Substitutions in an antibody Fv modelled against ribosomal protein uL18

The starting design was an antibody Fv modelled on large ribosomal subunit protein uL18 from unclassified Candidatus Saccharibacteria, possibly a single domain of it. Its heavy chain lay mainly over the target's loops, and its light chain against the neighbouring helices. All structures and changes in binding came from computation, not experiment.

Target sequence: MSVTSRLARTKQQIRGDGNRPRLSVTISNAHVYAQIIDDRVGHTLVFSSSSAAGVTGSMSEKAQWVGSDIAQKAREADVARVIFDRRSRKFHGRVAAFAQAAREHGLEF

Starting design: VH: EVQLVESGGGLVQPGGSLRLSCAASGLKIEYGGMRWVRQAPGKGLEWVSLIEVDGTTSYADSVKGRFIISRHNSKNILYLQMNSLRAEDTAVYFCARLDLKSGKSVWGQGTAVTVSA VL: DIQLTQSPSFLSASVGDRVTITCRASQGITTSLAWYQQKPGRAPKLLIYAASRLQSGVPSRFSGSGSGTVFTLTISSLQPEDFATYYCQQKNKFPYTFGQGTKLEIK

The prefixes H: and L: mark the binder's heavy and light chains, each numbered sequentially rather than by an antibody scheme; unprefixed residues belong to the target. CDR-H2 reached the loops around Arg20 and Arg81, CDR-H1 met Arg40, and CDR-L3 sat against Arg75 and Glu76 near the end of a helix.

Variant 1. L:N92L replaced a CDR-L3 asparagine that hydrogen-bonded to the backbone of Glu104 and, through its own backbone, to Arg75. Predicted affinity was higher than for the starting design, and the substitution was kept. Leucine retained the Arg75 bond and packed against His105, suggesting that covering this ring was worth more than the lost polar contact.

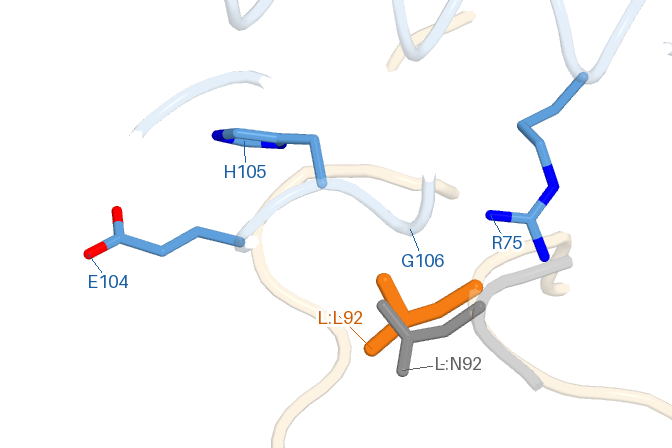
L:N92L near Arg75, Glu104 and His105, with the old side chain gray, the new one orange and target residues blue. Each close-up shows one of several predicted models, with close polar atoms joined by dashes; the discussion ignores those that don't recur across predictions.

Variant 2. L:L92I exchanged the leucine resting on His105 for its isomer. Predicted affinity was essentially unchanged, so leucine stayed. Isoleucine made the same contacts, implying that nonpolar bulk mattered more here than branching.

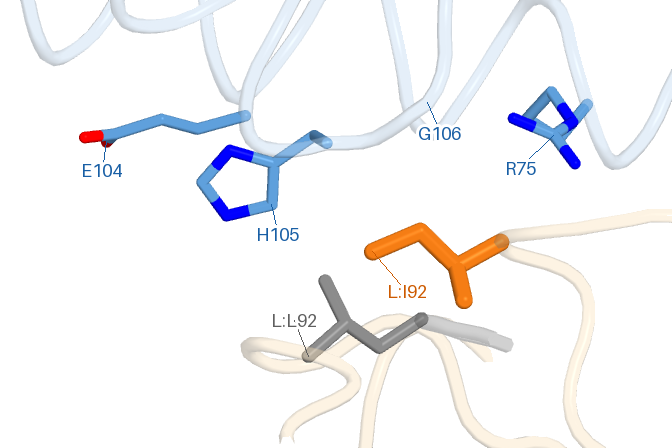
L:L92I with Arg75, Glu104 and His105.

Variant 3. H:V53I+H:S105D+L:S32V altered three loops. H:Val53 had touched Asp38 and Leu45, H:Ser105 had no stable partner, and L:Ser32 only grazed Gln72 and His105. The combination came out ahead in the prediction and became the best design so far. H:Ile53 packed against Pro21 and Leu45, and L:Val32 against Arg75 and His105, while H:Asp105 found no lasting contact. Better nonpolar packing was a plausible cause, but the individual contributions were not separated.

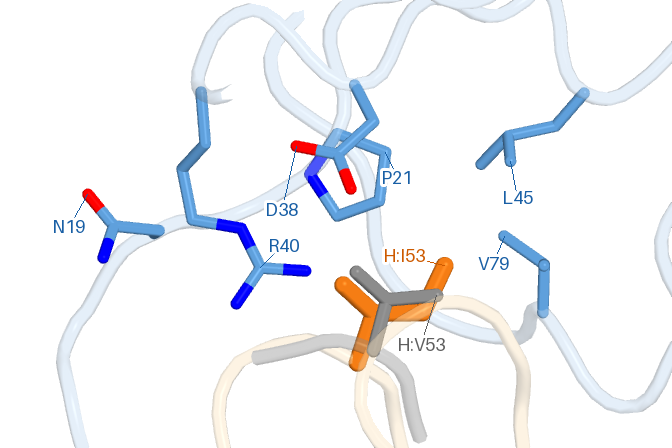
H:V53I among Pro21, Asp38 and Leu45.

Variant 4. H:L98R+L:Y96R introduced two arginines. H:Leu98 in CDR-H3 had lain against Glu76 and Ala77, and L:Tyr96 in CDR-L3 had both packed against and hydrogen-bonded to Arg75. Predicted affinity was lower, and the pair was discarded. H:Arg98 formed a salt bridge with Glu76 and L:Arg96 another with Asp78, but the latter also brought positive charge close to Arg75. That repulsion may have outweighed both bridges.

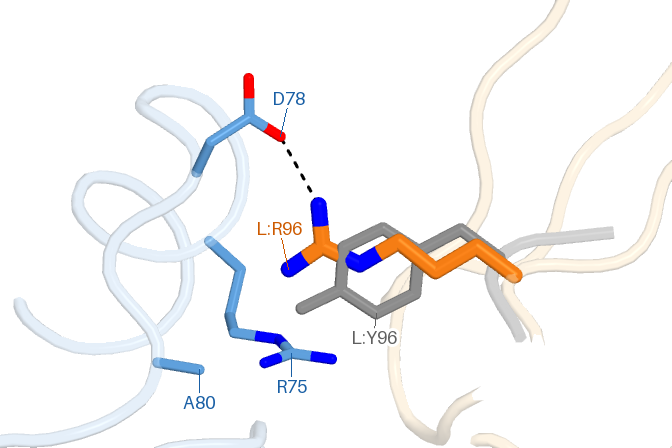
L:Y96R beside Arg75 and Asp78.

Variant 5. H:L98K changed only the leucine over Glu76 and Ala77. This variant came out ahead in the prediction and was carried forward. Lysine preserved the packing, presumably through its aliphatic stem, and added a salt bridge to Glu76. Positive charge therefore seemed welcome here, which made L:Arg96 the likelier liability in variant 4.

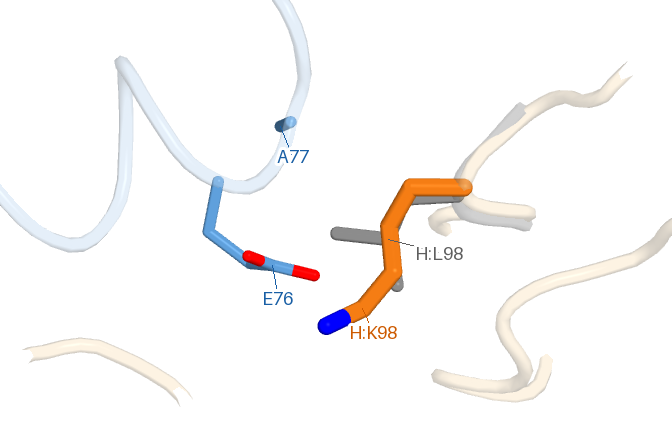
H:L98K with Glu76 and Ala77.

Variant 6. H:E52Y replaced a CDR-H2 glutamate that packed on Ala80, hydrogen-bonded to the backbone of Ala80 and Arg81, and formed a salt bridge with Arg81. The prediction put it behind the best design so far, and glutamate was retained. Tyrosine bonded to Arg75 and Glu108 and lay against Asp78 and Arg81, while H:Lys98 lost its salt bridge. The ring apparently could not replace a carboxylate suited to both the loop's backbone and its charge.

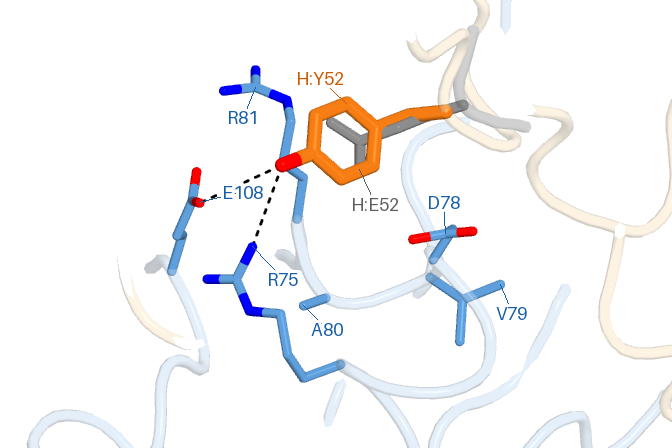
H:E52Y near Arg75, Asp78, Ala80, Arg81 and Glu108.

Variant 7. L:Y96E returned to the tyrosine that leaned on and hydrogen-bonded to Arg75. Predicted affinity rose, and the glutamate was adopted. It formed a salt bridge with Arg75, despite lying near the like-charged Asp78. Together with variant 4, this suggested that Arg75 dictated the preferred charge at this position.

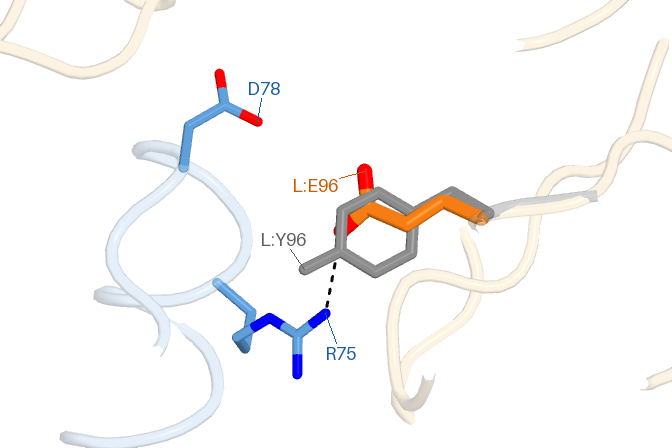
L:Y96E with Arg75 and Asp78, the old binder superimposed on the new pose.

Variant 8. H:T57M altered a CDR-H2 threonine whose backbone hydrogen-bonded to that of Ile14. It came out level in the prediction and was not kept. Methionine lost that bond and merely brushed Gln12, so this edge of the interface seemed to contribute little.

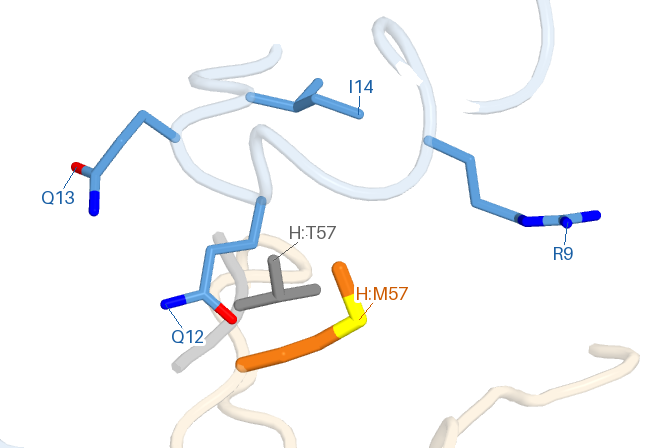
H:T57M near Gln12, Gln13 and Ile14.

Variant 9. H:L50Y enlarged the CDR-H2 leucine that packed against Asp78. Predicted affinity was much lower, and leucine remained. Tyrosine still touched Asp78 and added hydrogen bonds to the backbone of Asp78 and Val79, so the contacts did not explain the drop. A poor fit of the larger ring was one possibility.

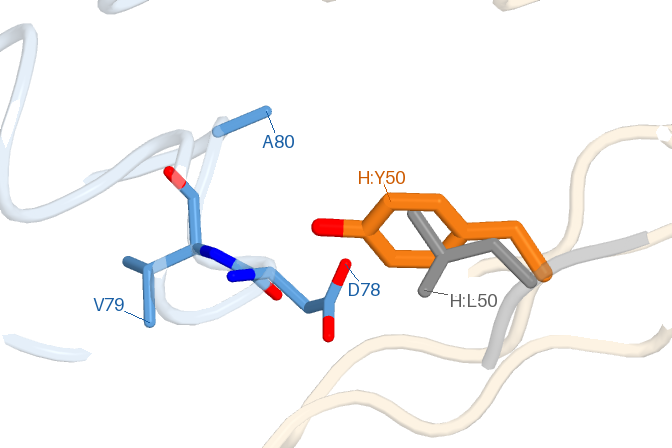
H:L50Y against Asp78, Val79 and Ala80.

Variant 10. H:T57I+L:E96D changed the threonine bonded to the Ile14 backbone and shortened the acid paired with Arg75. Predicted affinity stayed about the same, and neither substitution was retained. H:Ile57 had no persistent partner, whereas L:Asp96 kept the salt bridge and no longer lay close to Asp78. Either acid appeared able to serve Arg75, although aspartate was not tried alone.

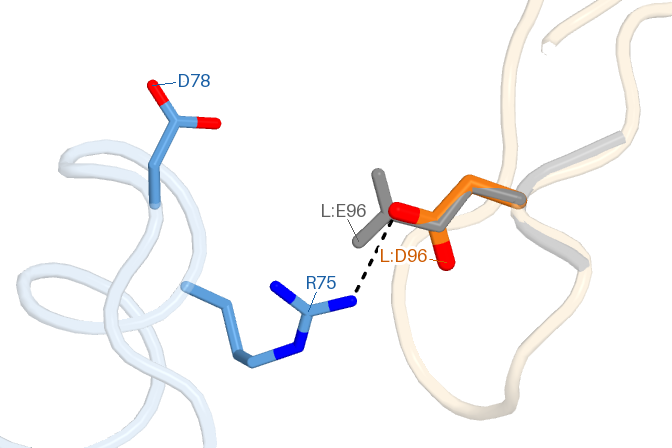
L:E96D between Arg75 and Asp78.

Variant 11. H:T57R put a long, charged side chain on the residue whose backbone met Ile14. The prediction did not distinguish it from the best design so far, and threonine stayed. Arginine made no stable contact, again suggesting that the Ile14 bond was dispensable.

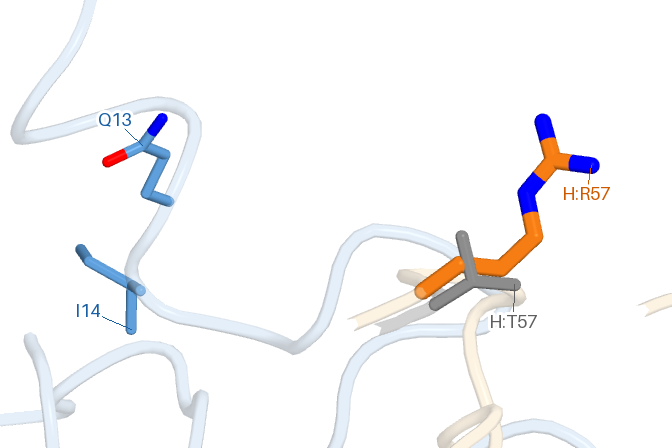
H:T57R near Gln13 and Ile14.

Variant 12. H:Y31N+L:Y49W replaced two tyrosines, one in CDR-H1 against Arg40 and Val41, the other in the light-chain framework against Glu76. The pair came out ahead in the prediction, and both substitutions were kept. H:Asn31 traded packing for a hydrogen bond to Arg40, and the broader ring of L:Trp49 covered Lys73 as well as Glu76. Either change, or both, could have supplied the gain.

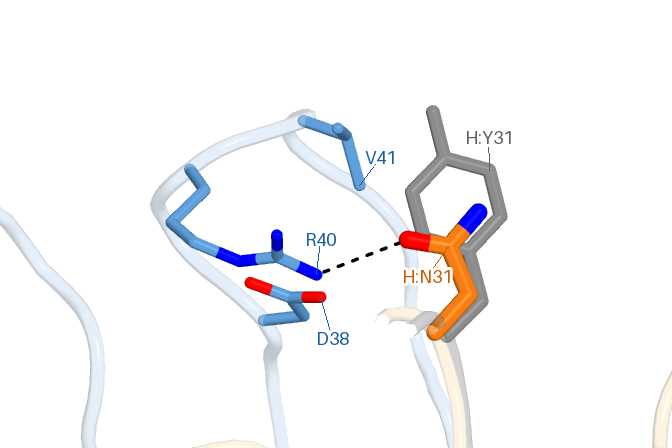
H:Y31N with Asp38, Arg40 and Val41.

Variant 13. L:L92H+L:F94P changed two nonpolar CDR-L3 residues, the leucine on His105 and the phenylalanine on Ala80 and Arg81. Predicted affinity fell sharply, and the pair was dropped. Both packing contacts disappeared, the pose shifted, and CDR-H1 lost its hydrogen bonds to Arg40. Lost packing, perhaps compounded by proline's constraint on the loop, may have unseated the binder, but neither substitution could be singled out.

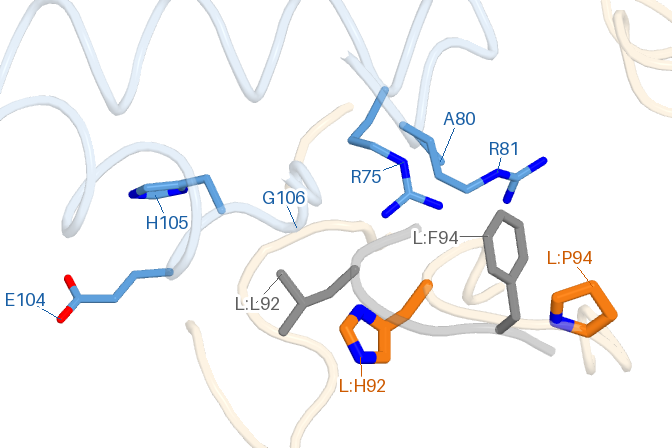
L:L92H+L:F94P with Arg75, Ala80, Arg81 and His105.

Variant 14. H:I53G removed the side chain lying against Pro21 and Leu45. This variant finished far behind in the prediction and was not carried forward. No reliable pose was obtained, so its contacts could not be read. Glycine probably left the nonpolar patch uncovered and may also have loosened CDR-H2.

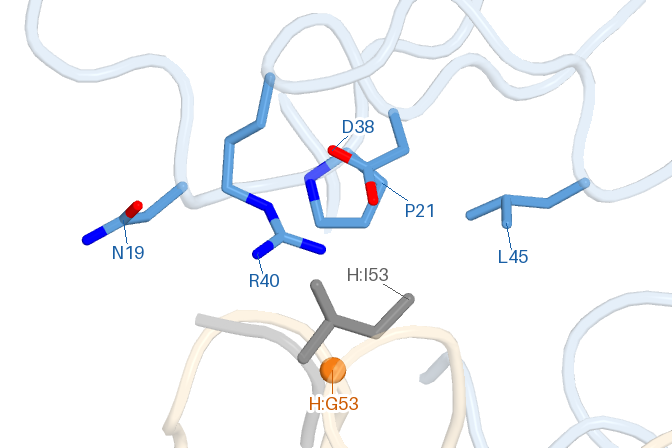
H:I53G near Pro21 and Leu45, the variant superimposed on the earlier design's pose.

Variant 15. H:L50G stripped away the leucine side chain next to Asp78. Predicted affinity was far lower, and leucine was again retained. The binder could not be placed with confidence. Since tyrosine had also fared badly, the site seemed to need a side chain of intermediate size, possibly to support the neighbouring loops as well as to touch the target.

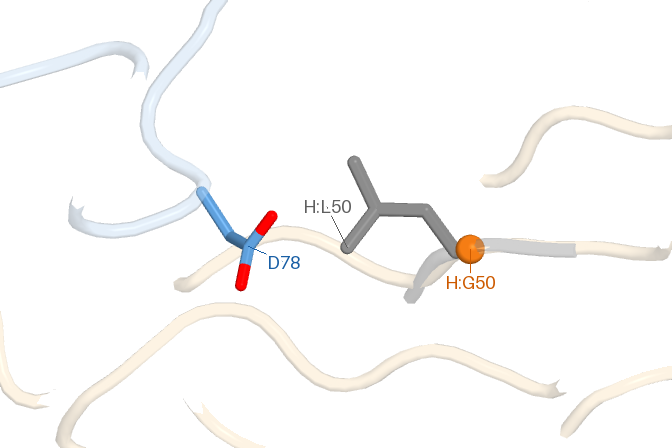
H:L50G beside Asp78, the variant superimposed on the earlier design's pose.

The best design overall was variant 12, which carried H:Y31N+H:V53I+H:L98K+H:S105D+L:S32V+L:Y49W+L:N92L+L:Y96E. Its predicted affinity was much higher than that of the starting design, and its interface was modelled with confidence.

Final design: VH: EVQLVESGGGLVQPGGSLRLSCAASGLKIENGGMRWVRQAPGKGLEWVSLIEIDGTTSYADSVKGRFIISRHNSKNILYLQMNSLRAEDTAVYFCARKDLKSGKDVWGQGTAVTVSA VL: DIQLTQSPSFLSASVGDRVTITCRASQGITTVLAWYQQKPGRAPKLLIWAASRLQSGVPSRFSGSGSGTVFTLTISSLQPEDFATYYCQQKLKFPETFGQGTKLEIK

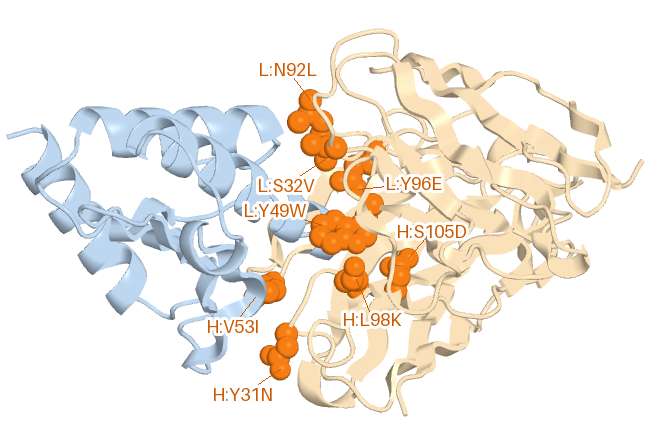
The final complex, with the target pale blue, the binder pale orange and side chains that differ from the start as orange spheres.

For this target, the predictions favored complementary charges at the end of the helix bearing Arg75 and Glu76: an acid at L:96 for the former and lysine at H:98 for the latter. Glutamate at H:52 suited the adjoining Ala80–Arg81 loop. Aliphatic side chains were favored around these pairs, with leucine or isoleucine at L:92 on His105, isoleucine at H:53 on Pro21 and Leu45, and leucine at H:50 beside Asp78. H:Asn31, L:Val32 and L:Trp49 were supported only in combination, as was H:Asp105, which ended up near the like-charged Glu76. Position H:57 tolerated every residue tried.

The predictions argued against glycine at H:50 or H:53, tyrosine at H:50 or H:52, and giving up the packing of L:Leu92 and L:Phe94 together. Positive charge at L:96, next to Arg75, also appeared best avoided. New hydrogen bonds or salt bridges did not by themselves ensure higher predicted affinity; size and neighbouring charge seemed to matter as well.